The target was protoporphyrinogen IX dehydrogenase [quinone] from Enterococcaceae.

Target sequence: MIFLYYSTVDGQTKRIAEKIESVLKENGERVTIKEIEEKTVTDDYTFSGNDKVILLASIRYGFFPKKVYRFVEKARLANVSCESYFIGVNLIARNVEKQSVENNVYVRKFLEKITWQPTKVKIFAGALNYTKYNFFDKKMIQLIMKITNGPTDASVDTDFTDWASVKEFAESLIAE

Starting nanobody, numbered sequentially rather than by an antibody scheme: EVQLVESGGGLVQAGGSLRLSCVASGIDDDLGNMAWYRQPPGNERDWVATILDGMTIYADSVKGRFTVSRDNAKNTLYLQMNSLEPEDTATYYCWDFENKIWGQGTLVTVSS

Modelled complex:
Amino acid sequence: MIFLYYSTVDGQTKRIAEKIESVLKENGERVTIKEIEEKTVTDDYTFSGNDKVILLASIRYGFFPKKVYRFVEKARLANVSCESYFIGVNLIARNVEKQSVENNVYVRKFLEKITWQPTKVKIFAGALNYTKYNFFDKKMIQLIMKITNGPTDASVDTDFTDWASVKEFAESLIAE
Amino acid sequence: EVQLVESGGGLVQAGGSLRLSCVASGIDDDLGNMAWYRQPPGNERDWVATILDGMTIYADSVKGRFTVSRDNAKNTLYLQMNSLEPEDTATYYCWDFENKIWGQGTLVTVSS
Repeated sequence: MIFLYYSTVDGQTKRIAEKIESVLKENGERVTIKEIEEKTVTDDYTFSGNDKVILLASIRYGFFPKKVYRFVEKARLANVSCESYFIGVNLIARNVEKQSVENNVYVRKFLEKITWQPTKVKIFAGALNYTKYNFFDKKMIQLIMKITNGPTDASVDTDFTDWASVKEFAESLIAE
Repeated sequence: EVQLVESGGGLVQAGGSLRLSCVASGIDDDLGNMAWYRQPPGNERDWVATILDGMTIYADSVKGRFTVSRDNAKNTLYLQMNSLEPEDTATYYCWDFENKIWGQGTLVTVSS
């Protein structure tokens, strides 16, 4: 059984999780997909050694939401007996060199704050969905893009996700 | 609970300098990504400067005159304001991106 858990800010991480689910199901895998909620105390997080657990999370303003940290603790990901994966989604990963843990400050800081050591870490670029942001977020994200040499035209959405790489990652979960 | 407290505001003559402080309490870690905003009397809150992952950027109106820095040991964000102009008169606020919280503000008045 493959368990996908995701936290999304503007929907792109959800789209990535759904693509991974689609690829896995098309290849005969049993997959569940669930969004992380602030209150998940009623959930039973039990995994067998043959399972795979994948946590996908995105950032806003340089940080993963606190519910992501609470999920890592609640699901006891540091103590699972199965393969576990962390997928970080952020806009600095639009630069390919930022797709490694060593070069992606946000993912590196996240892993330093937790005791969970994932079997593998993957980093994807997200999307810049200006047309879906509220006024405050739109202005702040324009500012961040200005300092990181990204798009600042708030009338244009940009999808930086390498969907071929997302598919390739999903296919890598299909063990022989 | 995270709280931000600004200080260092006051009355200063044009051409003068002030250093504002923003002390954060209730933080588990070092300071995260933060910004300074200001609200001139009768106007909307305007962006002044941001510190993001060790990089600093400034609004055009303050570039070259204002400097953002931080002291993680004291959980304090600073705004050094030099060559102050009457147009810099405002209540200055710090903003924490992670916790989505403002301080209470500190008033800066620049007289001509």

All structures and binding outcomes described here were computed, not measured.

## Candidate 1: positions 50, 52 and 53

Three mutations were made in the binder's CDR2: Thr50 to Arg, Leu52 to Val and Asp53 to Val. The starting design had no reliable placement on the target, so the original contacts were unknown. Judged against that design, the variant's predicted hold was looser. Its placement was also uncertain, leaving no structural explanation, and the mutations were dropped.

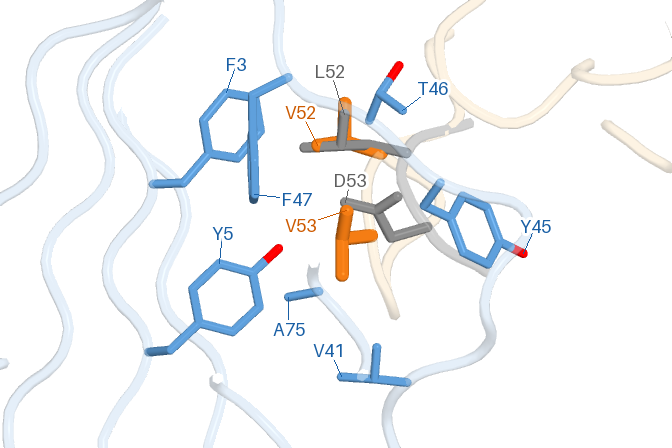
Asp53 to Val and Leu52 to Val near target Tyr45, Thr46 and Phe47, with the old binder overlaid on the new pose, old side chains in gray, new ones in orange and target residues in blue. Each close-up shows one of several predicted models, with close polar atoms joined by dashes; some don't hold up in repeat predictions, and the text doesn't count them.

## Candidate 2: position 97

In the binder's CDR3, Phe97, whose contacts were likewise unknown, was changed to Glu. The mutation was predicted to destabilize binding and was not kept. No dependable pose emerged, although trading an aromatic ring for a charge may have removed useful nonpolar surface.

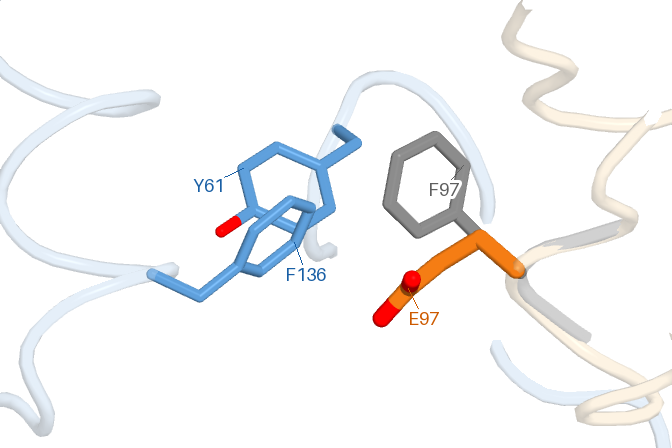
Phe97 to Glu near target Tyr61 and Phe136, with the old binder overlaid on the new pose.

## Candidate 3: position 97

The same Phe97 was changed to Thr. For this variant, the interface was predicted to bind worse than the starting one, and the pose remained unresolved. Threonine is uncharged, so charge alone seemed unlikely to explain both results at this position.

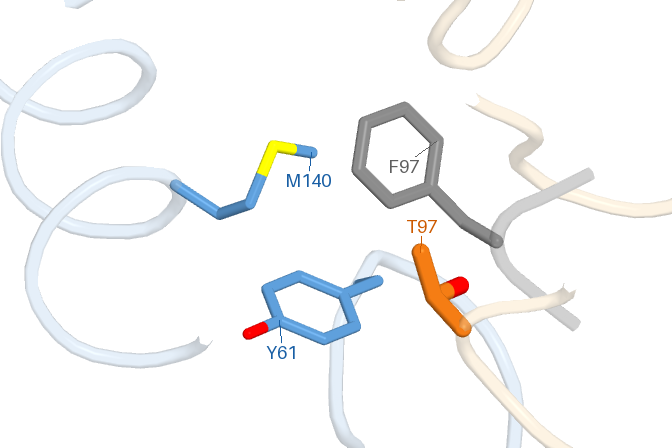
Phe97 to Thr near target Tyr61 and Met140.

## Candidate 4: position 97

Next came Phe97 to Asn. Relative to the starting design, the predicted hold was looser, again without a trustworthy pose. All three replacements were smaller and more polar than phenylalanine, which suggested a preference for a large hydrophobic side chain. Phe97 stayed.

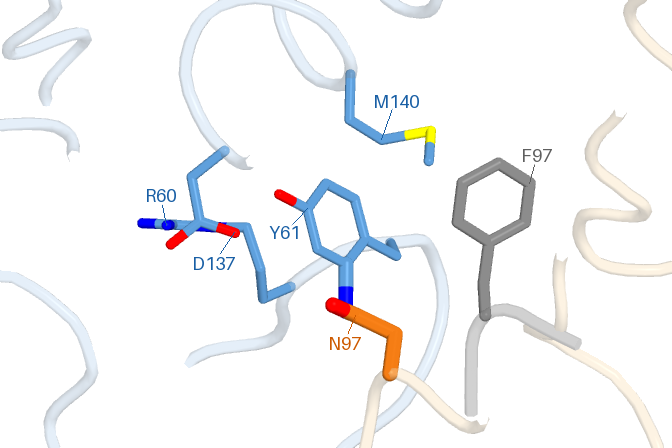
Phe97 to Asn near target Arg60, Tyr61, Asp137 and Met140.

## Candidate 5: position 98

The neighboring CDR3 residue, Glu98, also without assignable contacts, was changed to Arg. The computed verdict was stabilizing for binding, and this became the best design so far. The binder now had a credible pose, with Arg98 lying against target Phe63 and Lys66. Its positive charge sat close to target Lys113, so the gain probably came from the long side chain's packing rather than from charge pairing.

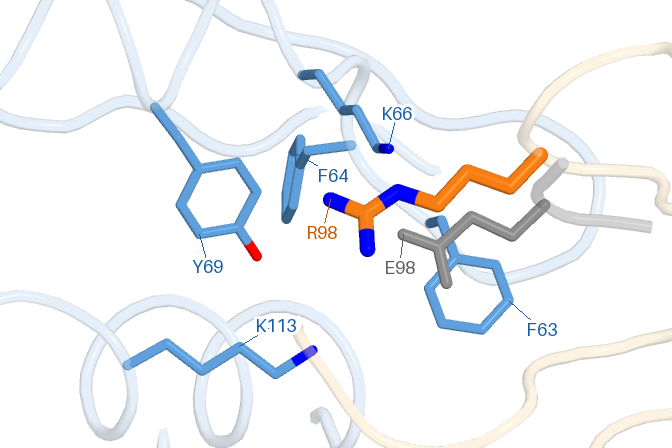
Glu98 to Arg among target Phe63, Phe64, Lys66, Tyr69 and Lys113.

## Candidate 6: position 32

In CDR1, Gly32 made no lasting contact with the target and was changed to Asp. The resulting interface was predicted to bind better, and the mutation was carried forward. Asp32 formed a salt bridge with target Lys109. Binder Asp53 gave up a hydrogen bond to target Tyr106 to pair with the same lysine, while binder Phe97 gained contact with target Phe63. Placing a carboxylate beside the lysine was the likely source of the benefit.

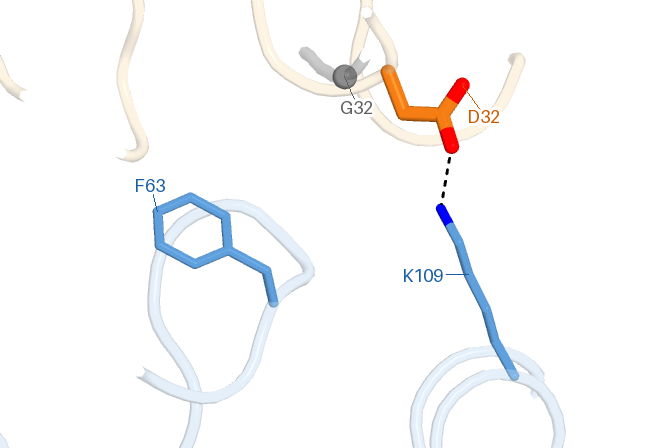
Gly32 to Asp near target Phe63 and Lys109.

## Candidate 7: positions 54, 55 and 57

This candidate combined Gly54 to Glu, Met55 to Leu and Ile57 to Met in CDR2. Gly54 had no consistent partner, Met55 only grazed target Ile144, Ile147 and Thr148, and Ile57 rested on Ile147. Against the best design so far, the predicted hold was firmer, and all three mutations were kept.

Glu54 still had no partner, but Leu55 packed against target Ile144 and Ile147, and Met57 spanned Leu143, Ile144 and Ile147. Fuller coverage of this hydrophobic helix face plausibly helped, though the comparison could not apportion the credit.

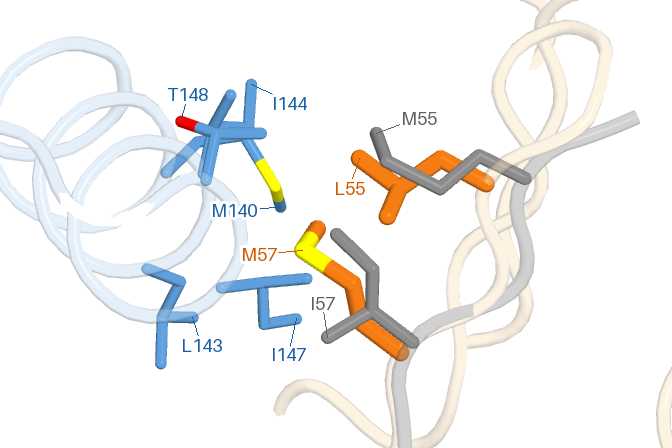
Ile57 to Met and Met55 to Leu beside target Leu143, Ile144, Ile147 and Thr148.

## Candidate 8: positions 28, 33 and 98

The mutations were Asp28 to Ser and Asn33 to Leu in CDR1, with Arg98 to Ala. Asp28 had no regular contact, whereas Asn33 hydrogen-bonded to the backbone of target Tyr61 and touched Phe63, and Arg98 lay on Phe63 and Lys66. Together they were predicted to be strongly destabilizing and were discarded. The binder no longer had a reliable pose. Leucine's side chain cannot hydrogen-bond and alanine lacks arginine's reach, so either loss, or both, could have been responsible.

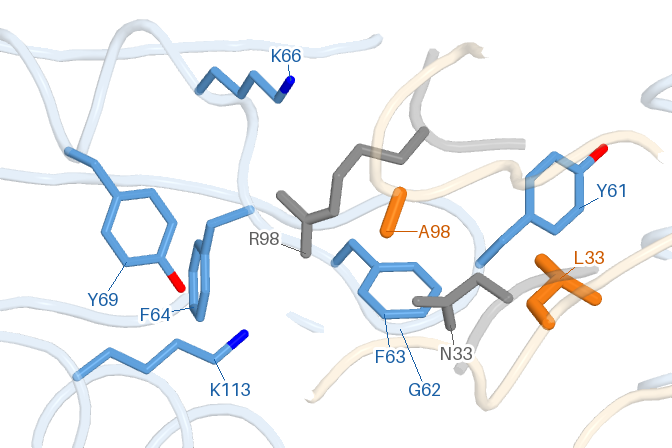
Arg98 to Ala and Asn33 to Leu near target Tyr61, Phe63, Lys66 and Lys113.

## Candidate 9: position 55

Binder Leu55, which sat against target Ile144 and Ile147, was changed to Phe. The interface was predicted to bind about as well as before, and Leu55 was retained. The ring found no stable contact, and binder Thr50 lost its packing against target Met140. That these losses cost so little suggested that neither contact was essential.

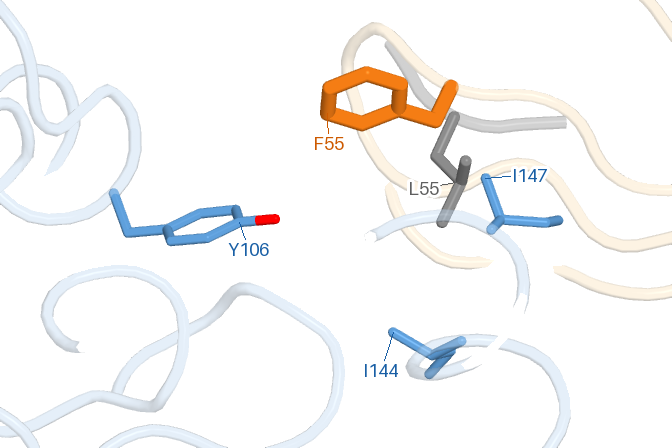
Leu55 to Phe near target Tyr106, Ile144 and Ile147.

## Candidate 10: position 32

Binder Asp32, paired with target Lys109, was changed to Glu. Compared with the best design so far, the predicted hold was neither firmer nor looser, so Asp32 stayed. Glutamate preserved the salt bridge, implying that the charge mattered more than the exact length of the side chain.

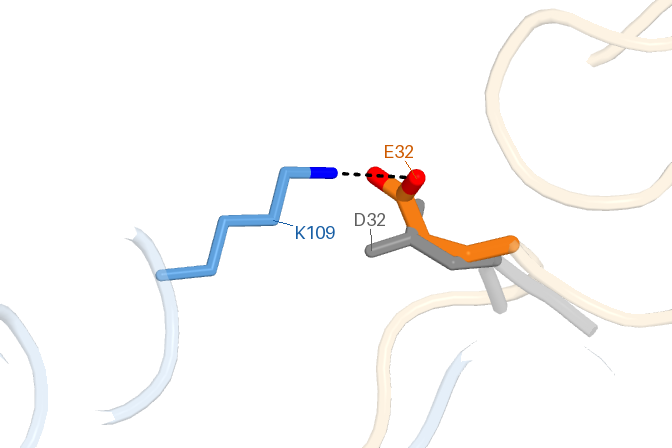
Asp32 to Glu beside target Lys109.

## Candidate 11: position 28

Binder Asp28, which did not steadily engage the target, was changed to Leu. The mutation was computed to be roughly neutral for binding and was not adopted. Leucine found no partner either. This tolerance made position 28 the least likely cause of the loss in candidate 8.

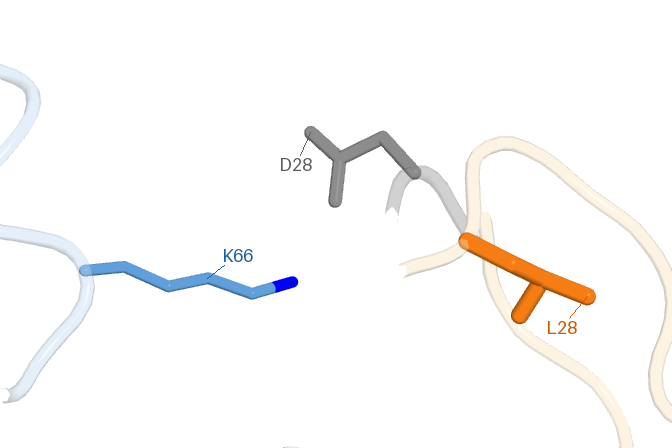
Asp28 to Leu, shown with target Lys66.

## Candidate 12: position 33

Binder Asn33, with its hydrogen bond to the target Tyr61 backbone and its contact with Phe63, was changed to Pro. The interface was predicted to bind far worse, and Asn33 was kept. No convincing pose remained. Proline cannot donate a hydrogen bond and may also have distorted CDR1. Both candidates that replaced Asn33 had lost their pose, consistent with an anchoring role.

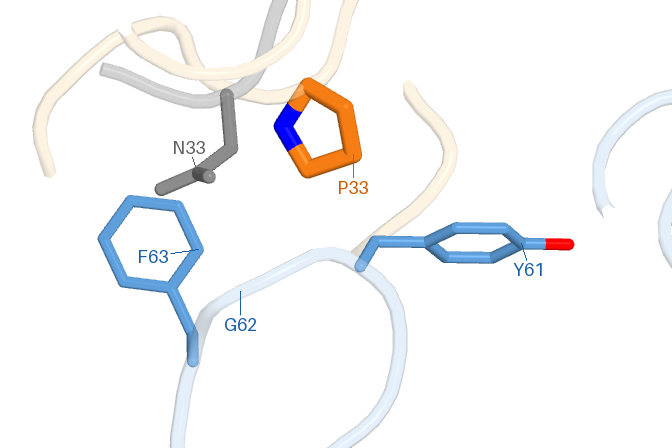
Asn33 to Pro near target Tyr61, Gly62 and Phe63.

## Candidate 13: positions 32, 53 and 98

This candidate combined Asp32 to Gly, Asp53 to Gly and Arg98 to Glu. Both aspartates had paired with target Lys109, and the arginine had packed against Phe63 and Lys66. Set beside the best design so far, the variant had a much looser predicted hold and was rejected.

Neither glycine engaged the target, and Glu98 kept only the Phe63 contact. Binder Leu55 and Phe97 lost their respective contacts with target Ile144 and Phe63, and binder Asn99 lost its hydrogen bond to Lys66. Undoing two earlier gains probably contributed, but the effect of Gly53 could not be separated out.

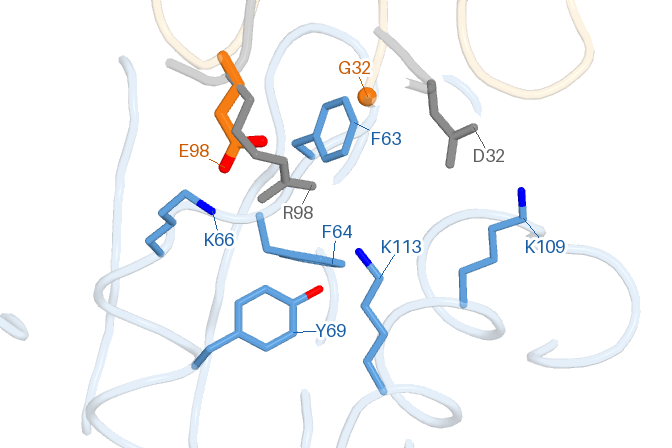
Arg98 to Glu and Asp32 to Gly near target Phe63, Lys66, Lys109 and Lys113.

## Candidate 14: position 57

Binder Met57, spanning target Leu143, Ile144 and Ile147, was changed to Val. The predicted effect on binding was strongly destabilizing, so Met57 remained. Valine reached only Ile147, and binder Leu55 slipped off Ile144. Like the original isoleucine, valine branches close to the backbone, and it was probably too short to cover this patch.

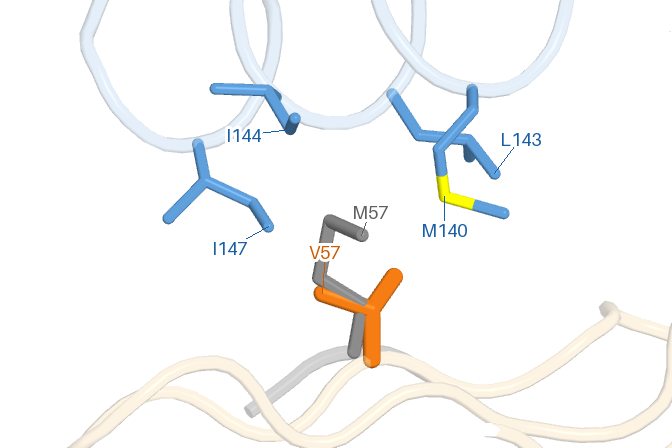
Met57 to Val beside target Met140, Leu143, Ile144 and Ile147.

## Candidate 15: position 99

In CDR3, Asn99, which hydrogen-bonded to target Lys66, was changed to Tyr. The interface was predicted to bind much as before, and the mutation was set aside. Tyr99 packed against Lys66, while binder Arg98 lost its contact with that lysine. One set of interactions appeared to compensate for the other.

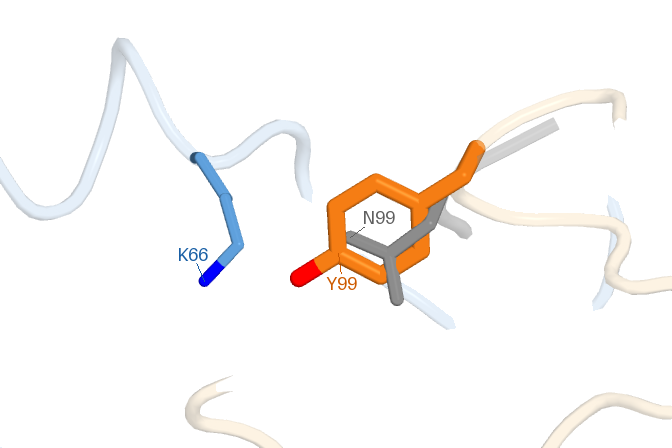
Asn99 to Tyr beside target Lys66.

## Candidate 16: positions 53, 56 and 57

The CDR2 mutations were Asp53 to Asn, Thr56 to Ile and Met57 to Leu. Asp53 had paired with target Lys109, Thr56 had brushed Ile147, and Met57 had covered Leu143, Ile144 and Ile147. Judged against the best design so far, the predicted hold was about the same, and none was carried forward.

Asn53 hydrogen-bonded to target Lys109 and the Gly62 backbone and packed against Tyr106, while Ile56 had no steady partner. Leu57 retained target Ile144 and Ile147, but binder Leu55 lost both. Gains at position 53 may have offset the thinner packing, or leucine may simply have been long enough where valine was not.

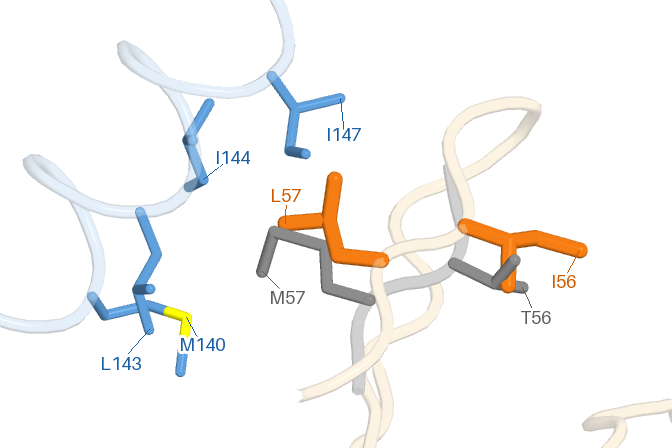
Met57 to Leu and Thr56 to Ile near target Leu143, Ile144 and Ile147.

## Candidate 17: position 53

Binder Asp53, still paired with target Lys109, was changed to Val. The mutation was predicted to stabilize binding and was kept. Val53 packed against target Val105 and Tyr106, binder Glu54 gained contact with Val105, and Leu55 moved from target Ile144 and Ile147 to Thr148. Binder Thr50 lost contact with target Met140.

With binder Asp30 and Asp32 pairing with Lys109, nonpolar packing was probably worth more here than another salt bridge. The same mutation had appeared in candidate 1, where its companions or the different starting sequence may have masked its value.

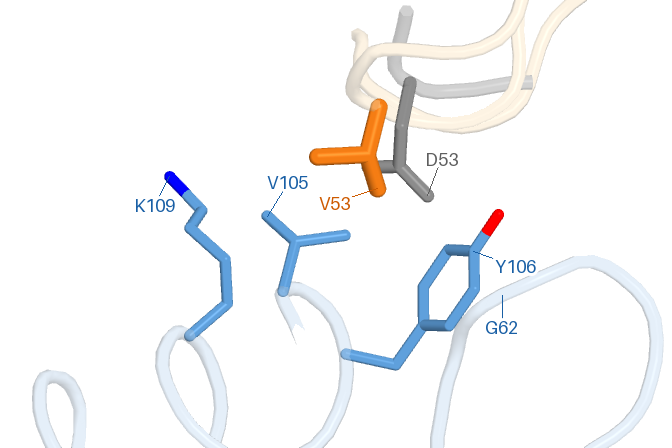
Asp53 to Val among target Gly62, Val105, Tyr106 and Lys109.

## The resulting design

Candidate 17 was the best overall, with a confidently modelled interface and far better predicted binding than the start. It carried Gly32 to Asp, Asp53 to Val, Gly54 to Glu, Met55 to Leu, Ile57 to Met and Glu98 to Arg.

Final sequence: EVQLVESGGGLVQAGGSLRLSCVASGIDDDLDNMAWYRQPPGNERDWVATILVELTMYADSVKGRFTVSRDNAKNTLYLQMNSLEPEDTATYYCWDFRNKIWGQGTLVTVSS

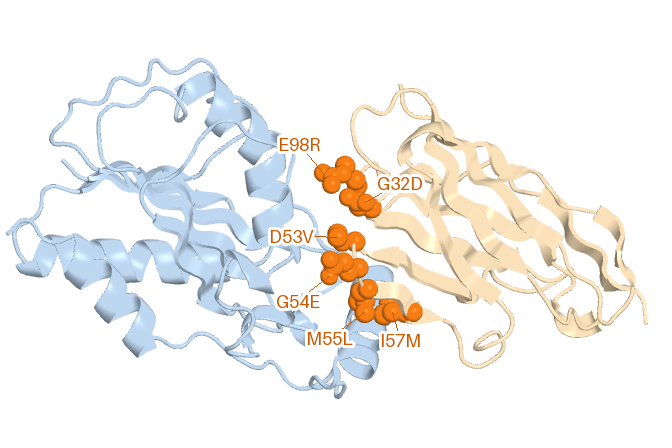
The whole final complex, with the target in pale blue, the binder in pale orange and side chains that differed from the start as orange spheres.

## What the predictions favored

The predictions favored broad hydrophobic coverage of the target surface from Phe136 to Ile147. Binder Met57 covered Leu143, Ile144 and Ile147, while Phe97 lay against Tyr61, Phe136 and Met140. Binder Tyr37, Trp47, Leu52 and Trp95 added further packing, although only Leu52 was ever mutated, and never alone. At position 53, a small nonpolar side chain suited target Val105 and Tyr106.

Polar contacts complemented this packing. Binder Asn33 bonded to the target Tyr61 backbone, and either Asp or Glu at position 32 paired with Lys109. In the final model, binder Asp29, Asp30 and Glu54 also formed salt bridges with target Lys113, Lys109 and Arg108, respectively. Even among these basic residues, position 98 favored arginine over glutamate, apparently for its packing against target Phe63 and Lys66.

Positions 28, 55 and 99 tolerated the single mutations tried. The changes to avoid, according to the predictions, were replacing Asn33, shortening Met57 to valine, putting a smaller polar residue at position 97, and removing the acids at positions 32 and 53 together with Arg98.